User: I want to learn what makes a nanobody suit one target, a four-helix bundle protein from bacteria. Here are the two sequences.
Target: MQRDNLIRDKTFNFALMTIQLYKICRVQNEYVLSRQLLRSGTSIGANVQEALAGFSEKDFLYKMSVASKEASETQYWIELLCRSELVNFDAQP
Starting nanobody: QVQLVESGGGLVQAGGSLRLSCAVSGRSLLLLAMGWFRQAPGKEREFVAGIQLFDGDTYVADSAKGRFTISRDNAKNSVYLQMDSLKPEDTALYYCAASFSLLGTIEEALRRANYWGQGTQVTVSS

Here is the predicted structure of the unmutated complex.
């Protein structure tokens, strides 16, 4: 139970970070890849929340597997944005 | 194109302290984890400490727990390893690592890191 609350909080904080990355892209007129990133990145926490609300261990494991799939997709979008150089993500001095 | 530059290594007496610094440039806002590994001559590279950048969660390897602290300074885009109560067995080349990976523990993500610094030497004399 304590660990379940920790995963919920961590995935929520990740979703907030995903929103900030989306805003950086938007200011630079990148809307296509960043929308994919936003959808998948925020879906991780959404699926964790559903898993925690489920009735059975089977439902929990299924929803957690969906969250894992969304994390893998999010990883892909982050790497694509990094390598494509469409958006400047350099930290300011 | 992420660049990591370590500094702060050197020679120190046993029981002393050093603070290692890892400065990050390029694509740094996409990084999810950063941390430190070390490698002594003839030994395998070992994990020392890591930090999850989006929430600040940290993990320190058992060999360094209670003696080493990892932290970050978002304003300076840097990650630090504070090393206290140094022992001769801490002598090693210390590497900064950075990862985009979401999967697994902080240590697992950093073992798959795509970006590594050049290393900074720490030598602890008795």
């Amino acid at each position: 139970m304590q660990r379940d609350n920790l995963i919920r909080d961590k995935t929520f904080n990740f979703a907030l970070m995903t929103i900030q990355l989306y805003k950086i892209c938007r200011v630079q007129n990148e809307y296509v890849l960043s929308r994919q990133l936003l959808r998948s990145g925020t879906s991780i926490g959404a699926n964790v929340q559903e898993a925690l609300a489920g009735f059975s261990e089977k439902d929990f494991l299924y929803k957690m597997s969906v969250a894992s799939k969304e994390a893998s997709e999010t990883q892909y979008w982050i790497e694509l944005l990094c390598r494509s150089e469409l958006v400047n993500f350099d930290a300011q001095p | 194109q992420v660049q990591l530059v370590e500094s702060g290594g050197g020679l120190v007496q046993a029981g002393g302290s050093l603070r290692l610094s890892c400065a990050v440039s390029g694509r740094s806002l996409l990084l999810l984890a950063m941390g430190w590994f070390r490698q002594a001559p003839g030994k395998e590279r070992e994990f020392v400490a890591g930090i999850q950048l989006f929430d600040g969660d940290t993990y320190v390897a058992d060999s360094a727990k209670g003696r080493f602290t990892i932290s970050r300074d978002n304003a300076k885009n840097s990650v630090y390893l504070q090393m206290d109560s140094l022992k001769p067995e801490d002598t090693a080349l210390y590497y900064c690592a950075a990862s985009f990976s979401l999967l697994g523990t902080i240590e697992e993500a950093l073992r798959r890191a795509n970006y590594w610094g050049q290393g900074t030497q720490v030598t602890v004399s008795s």
How does this starting design sit?

Advisor: In the predicted complex, its three binding loops (CDRs) cover a mostly greasy patch on the target's helices and a nearby loop. From CDR1, L29 packs on the target's F89, D90 and A91, L30 on its L21, I78, C82 and F89, and L32 on its F14 and M17. R27 forms a salt bridge with the target's E85. From CDR2, F54 packs on the target's N13, F14 and M17, while D55 and D57 pair with its K10. From CDR3, F100 packs on the target's I78 and C82, L102 packs on its F14, A71 and T74, and the backbones of F100, S101 and L102 hydrogen-bond to its Q75. Numbers simply count along each chain. Both the structures and the outcomes we'll discuss are computed, not measured in a lab.

User: Take S28T first. True or false: this mutant would outperform the baseline in binding the target?

Advisor: The binder's S28, in CDR1, only grazes the target's F89 and A91. False: it is predicted to underperform by a wide margin, so the baseline stays. The model no longer settles on a reliable placement, so there are no new contacts to read. The swap is small, and the old contacts don't explain so large a drop.

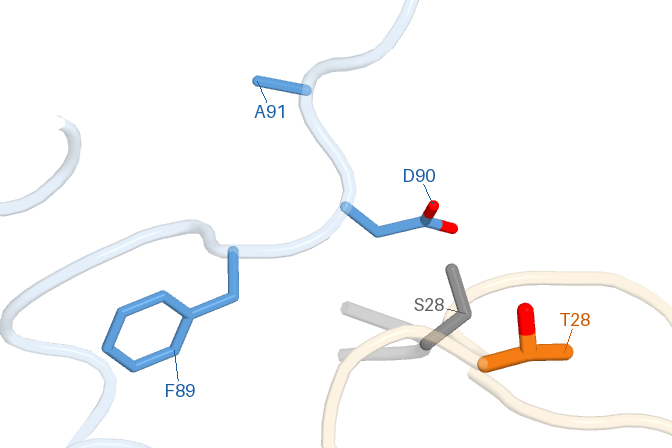
Close-up of S28T near the target's F89, D90 and A91, with the old side chain in gray, the new one in orange and the target's residues in blue. Throughout, dashed lines are the polar contacts of just the one model drawn; the text follows the consensus of the predictions, so the two can differ.

User: Same position, S28Y. If the binder carried it, would its binding to the target get stronger?

Advisor: The starting point is again S28, grazing the target's F89 and A91. Yes, binding is predicted to get stronger, and S28Y joins the baseline. Y28 still only grazes those two residues. Elsewhere, the binder's L32 gains packing on the target's I78, while F100 loses its backbone hydrogen bond to Q75. A larger aromatic ring may suit this edge better, but the contacts show little direct evidence of it.

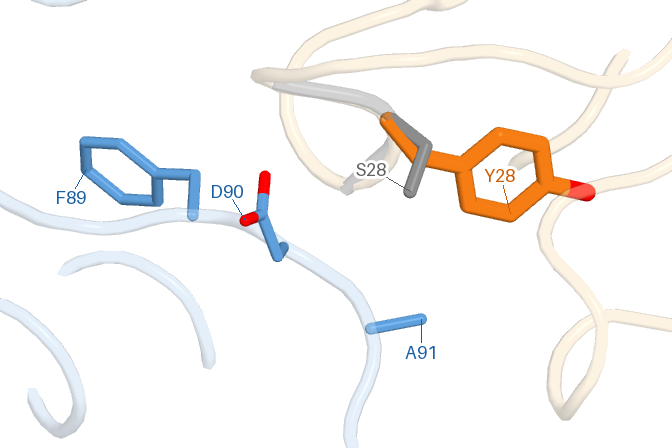
Close-up of S28Y with the target's F89, D90 and A91.

User: Now S101K. Does it likely improve, impair or maintain binding?

Advisor: S101, in the binder's CDR3, hydrogen-bonds to the target's Q75. The swap likely impairs binding, by the model's estimate, and the baseline is unchanged. K101 merely brushes Q75, and the hydrogen bond is gone. That loss probably contributes, since the long, charged side chain finds no partner in its place.

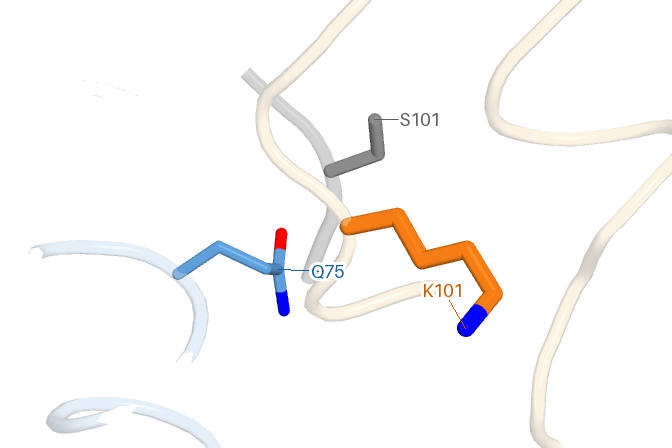
Close-up of S101K beside the target's Q75.

User: The next mutant pairs Q52R with F100Y. Would it be a stronger or a weaker candidate?

Advisor: Q52, in CDR2, lightly touches the target's K10. F100 packs on the target's I78, E79 and C82. Weaker, and by a lot, the predictions say, so neither swap is kept. No dependable pose remains. R52 would put a positive charge near the positive K10, which may hurt, but the two swaps can't be separated.

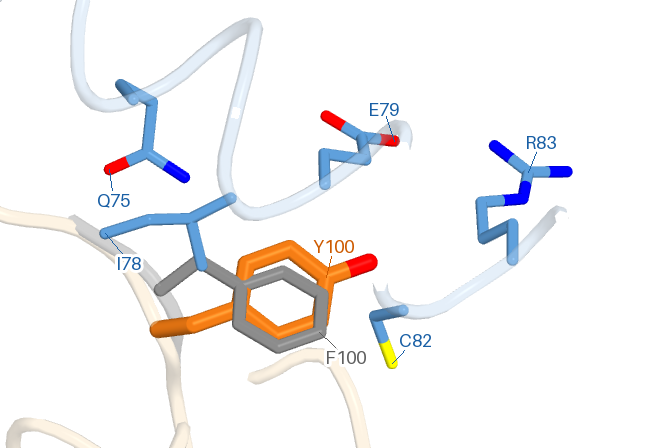
Close-up of F100Y near the target's Q75, I78, E79, C82 and R83.

User: What about R27L, L30I and S101K together? Does that mutant hold on to the target more tightly?

Advisor: R27 packs on the target's C82 and E85, forms a salt bridge with E85, and hydrogen-bonds to the backbones of V87 and D90. L30 packs on the target's L21, I78, L81, C82 and F89, and S101 hydrogen-bonds to its Q75. Seemingly not: the predicted grip loosens drastically, and the baseline stands. The model can't place the complex with any certainty. L27 has no charge to pair with E85, which may matter, though three swaps are tangled here.

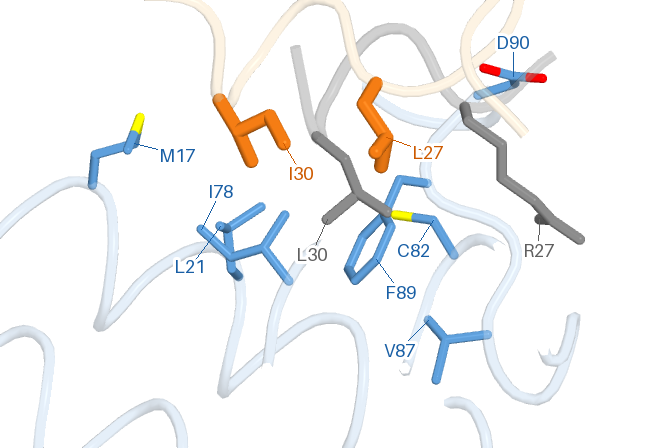
Close-up of R27L and L30I with the target's M17, L21, I78, C82, V87, F89 and D90.

User: True or false: R27L with F100I would outperform the baseline?

Advisor: At stake are R27's salt bridge with the target's E85, along with its other contacts there, and F100's packing on the target's I78, E79 and C82. False; it is predicted to do far worse, and the baseline carries on. Once more there is no trustworthy interface to inspect. Losing the charge pair is a plausible factor, but F100I came along with it.

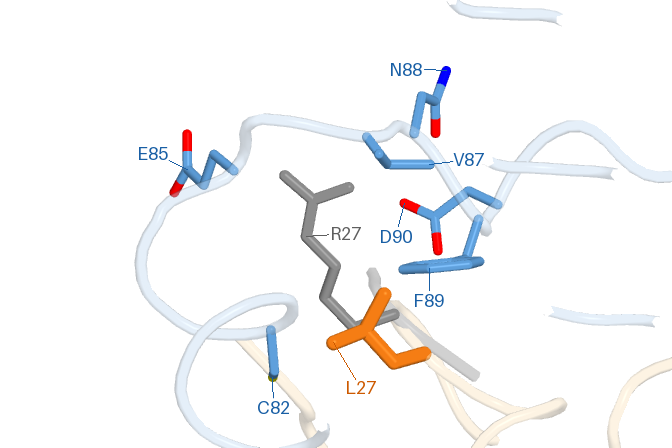
Close-up of R27L near the target's C82, E85, V87, N88, F89 and D90.

User: Try L30I by itself. Would binding get stronger?

Advisor: L30 packs on the target's L21, I78, L81, C82 and F89. No, it is expected to weaken severely instead, so L30 stays. The modelled pose falls apart. Leucine and isoleucine are equally greasy and equal in size, differing only in where they branch, so the contacts don't explain the scale of this loss.

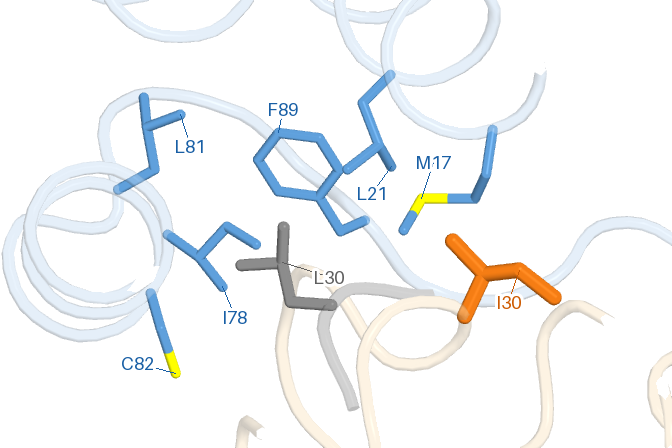
Close-up of L30I, laid onto the earlier design's pose, with the target's M17, L21, I78, L81, C82 and F89.

User: And R27L, L30I and F100I in one mutant: improves, impairs or maintains?

Advisor: The old residues are R27, paired with the target's E85; L30, packed among its L21, I78, L81, C82 and F89; and F100, on its I78, E79 and C82. It likely impairs binding heavily, according to the model, and the baseline holds. No new contacts can be trusted. All three swaps leave greasy side chains, so greasiness alone doesn't seem to be enough.

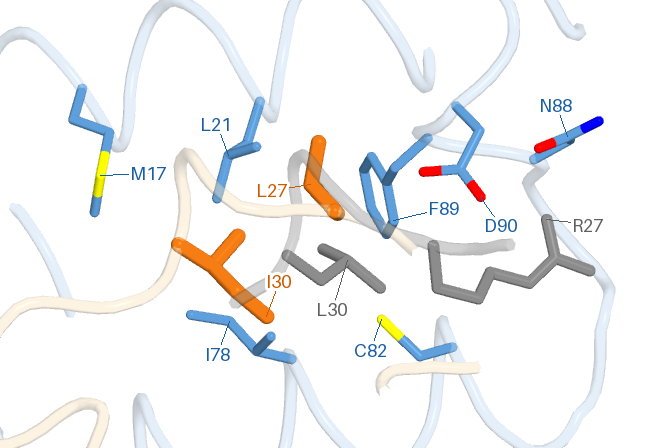
Close-up of R27L and L30I with the target's M17, L21, I78, C82, N88, F89 and D90.

User: How about F100T plus Y115A, a stronger or a weaker candidate?

Advisor: F100 packs on the target's I78, E79 and C82, and Y115, also in CDR3, just reaches C82. Weaker, by a large predicted margin; both old residues stay. The model finds no stable arrangement. Threonine is smaller and more polar than phenylalanine, so it probably fills the greasy spot poorly, though Y115A may share the blame.

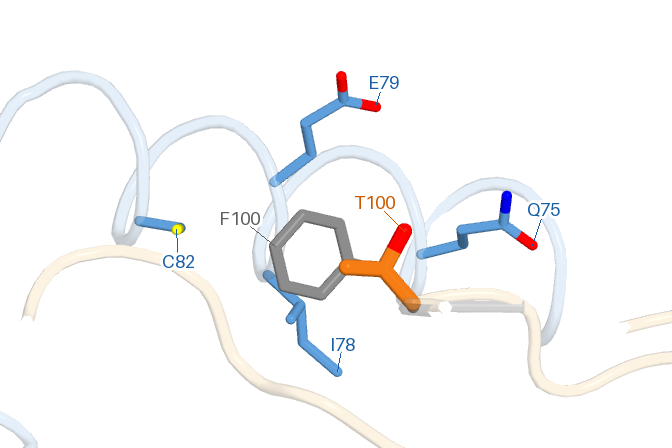
Close-up of F100T, laid onto the earlier design's pose, near the target's Q75, I78, E79 and C82.

User: Does a mutant with L29E and F100L hold on more tightly?

Advisor: L29 packs on the target's F89, D90 and A91, and its backbone pairs with that of F89. F100 packs on the target's I78, E79 and C82. Seemingly not; its predicted grip is far looser, and the baseline is kept. The new interface can't be read. E29 would bring a negative charge close to the target's negative D90, a likely problem, but F100L isn't ruled out as a cause.

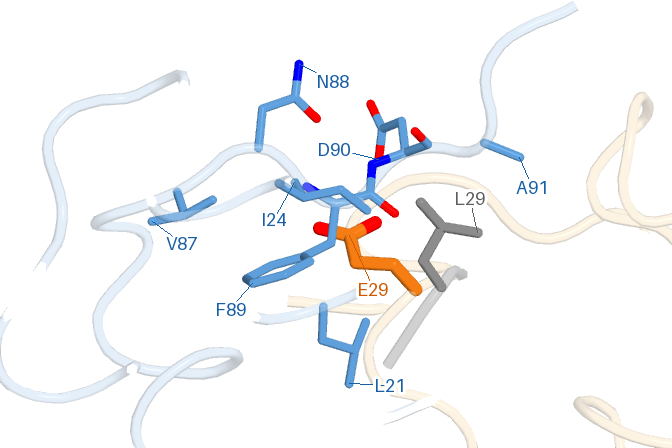
Close-up of L29E, laid onto the earlier design's pose, with the target's L21, I24, V87, N88, F89, D90 and A91.

User: Now R27L alone. True or false: it would outperform the baseline?

Advisor: R27 has its salt bridge with the target's E85, packing on C82 and E85, and hydrogen bonds to the backbones of V87 and D90. False: it is predicted to underperform badly, and R27 remains. No firm pose comes out. With nothing else changed, this loss belongs to the swap itself, and the missing charge is the likeliest reason.

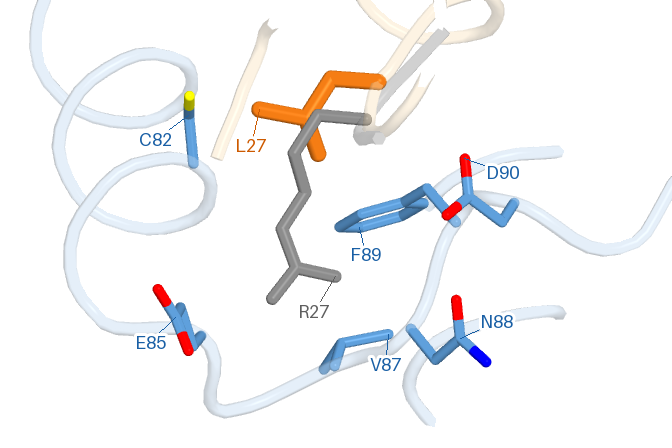
Close-up of R27L, changed alone, beside the target's C82, E85, V87, N88, F89 and D90.

User: If the binder carried Q52I and L103N, would binding get stronger?

Advisor: Q52 touches the target's K10 lightly. L103, in CDR3, skims the target's S68, A71, S72 and Q75. No, binding is predicted to weaken greatly, and the baseline doesn't move. The model gives no placement worth reading. N103 trades a greasy side chain for a polar one, which may cost something, but Q52I could be responsible too.

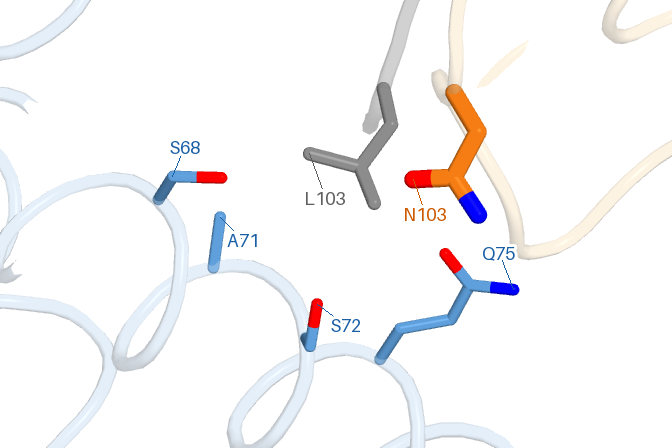
Close-up of L103N, laid onto the earlier design's pose, near the target's S68, A71, S72 and Q75.

User: Estimate Y28L with F100W for me.

Advisor: Y28 grazes the target's F89 and A91, while F100 packs on its I78, E79 and C82. This mutant likely impairs binding, with a steep predicted drop, so Y28 and F100 stay. Again the complex has no settled pose. Tryptophan may be too bulky for F100's spot, but Y28L also removes an aromatic ring, and nothing separates the two.

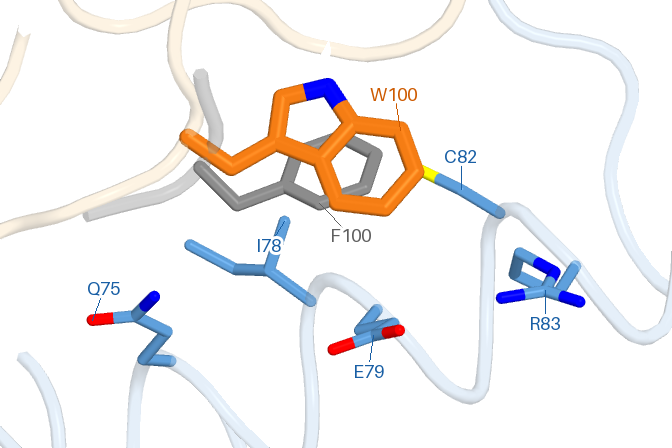
Close-up of F100W with the target's Q75, I78, E79, C82 and R83.

User: Next, F100I with L103F. Stronger or weaker?

Advisor: F100 packs on the target's I78, E79 and C82, and L103 only skims S68, A71, S72 and Q75. Stronger, it seems from the predictions, and both swaps enter the baseline. F103 now packs on the target's A71, S72 and Q75. I100 packs on E79 and has a backbone hydrogen bond to Q75. There are costs: the binder's L30 and L32 lose packing on I78, and S101 loses its hydrogen bond to Q75. The larger aromatic F103 probably helps by covering more of the surface, though the swaps were only tested together.

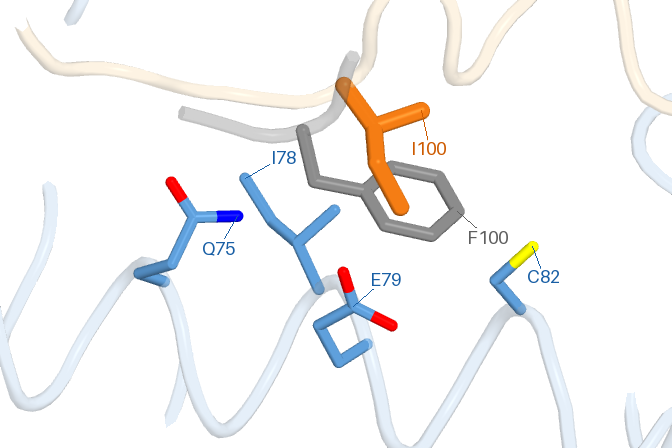
Close-up of F100I near the target's Q75, I78, E79 and C82.

User: On that new baseline, does L30I plus S101K hold more tightly?

Advisor: L30 now packs on the target's L21, C82 and F89, and S101 just brushes Q75. Seemingly not; the grip is predicted to loosen sharply, and neither swap is adopted. The model can't fix the binder in place. The contacts don't show why, and the swaps aren't separated on this baseline.

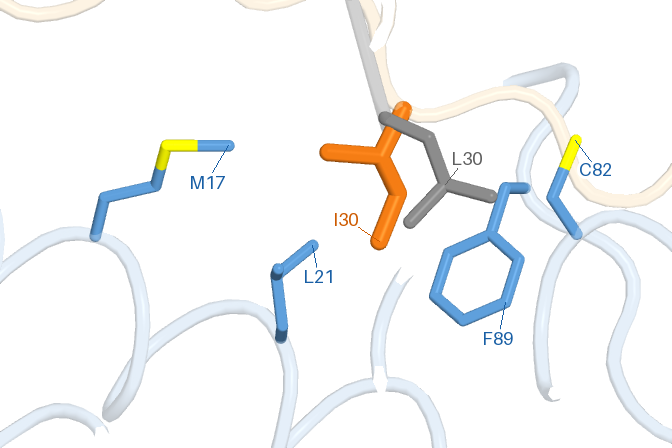
Close-up of L30I, laid onto the earlier design's pose, with the target's M17, L21, C82 and F89.

User: True or false: R27L with L30I would outperform it?

Advisor: R27 keeps its salt bridge with the target's E85, packs on C82 and E85, and hydrogen-bonds to the backbones of C82 and D90. L30 packs on the target's L21, C82 and F89. False; the pair is predicted to do much worse, and the baseline survives. No reliable contacts replace the old ones. Losing R27's charge may again be part of it.

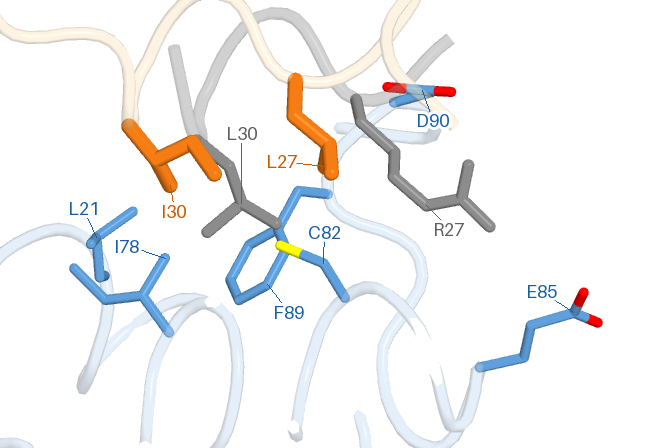
Close-up of R27L and L30I with the target's L21, I78, C82, E85, F89 and D90.

User: And R27L, L30I and A33S together? Would binding get stronger?

Advisor: R27 and L30 start from the contacts just described. A33, in CDR1, has no steady contact with the target. Yes, binding is predicted to get stronger, and all three swaps are carried forward. L27 packs on the target's C82 and keeps the backbone hydrogen bond to D90. I30 packs on L21, I78, C82 and F89. S33 still touches nothing steadily. The same pair without A33S fared far worse, so A33S makes the difference here, perhaps indirectly, within the binder. The contacts don't show how.

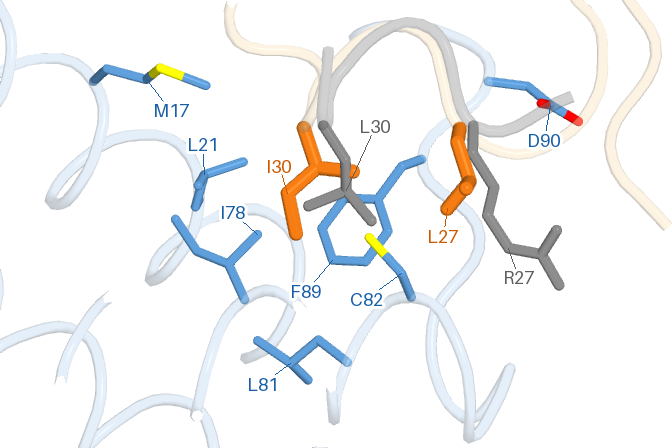
Close-up of L30I and R27L with the target's M17, L21, I78, L81, C82, F89 and D90.

User: So which design comes out on top?

Advisor: That last mutant, with S28Y, F100I, L103F, R27L, L30I and A33S. It is predicted to bind far better than the starting design, though real binding remains unknown.
Final nanobody: QVQLVESGGGLVQAGGSLRLSCAVSGLYLILLSMGWFRQAPGKEREFVAGIQLFDGDTYVADSAKGRFTISRDNAKNSVYLQMDSLKPEDTALYYCAASISLFGTIEEALRRANYWGQGTQVTVSS

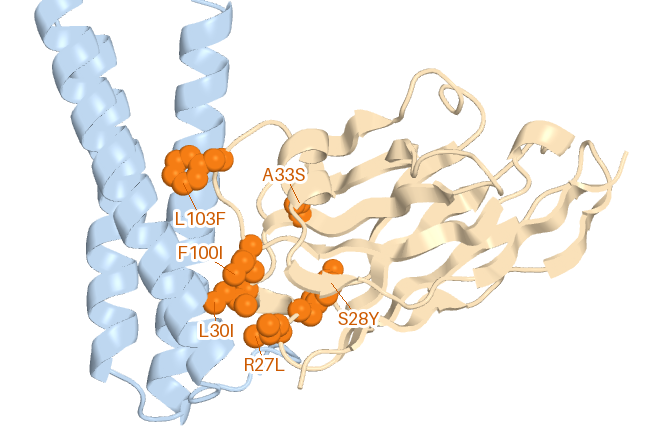
The whole final complex, with the target in pale blue, the binder in pale orange, and the side chains that differ from the start as orange spheres.

User: What does this target want from a binder, then?

Advisor: The predictions favor greasy side chains over the helices. In the final model, the binder's I30, L32, F54, I100 and L102 cover the target's L21, F14, M17, I78 and C82. L29 packs against the loop at F89 to Q92, and an acidic residue there looks risky, although L29E was only tried with F100L. D55 and D57 supply negative charge for the target's K10; neither was varied.

At position 28, tyrosine is favored over serine, and threonine fares badly. At 103, a large aromatic looks useful, with the caveat that it arrived with F100I. Position 100 is touchy: tyrosine, threonine, leucine and tryptophan all sat in failing mutants, and isoleucine did well only alongside L103F. At 101, keep the small serine, since lysine is predicted to hurt even alone.

Positions 27 and 30 teach caution. R27L and L30I each fail alone, and fail as a pair, yet succeed once A33S joins them. So a swap's value depends on its surroundings, even on a residue that never steadily touches the target. Avoid giving up the salt bridge to E85 without such a compensating change, and don't judge a swap by its greasiness alone.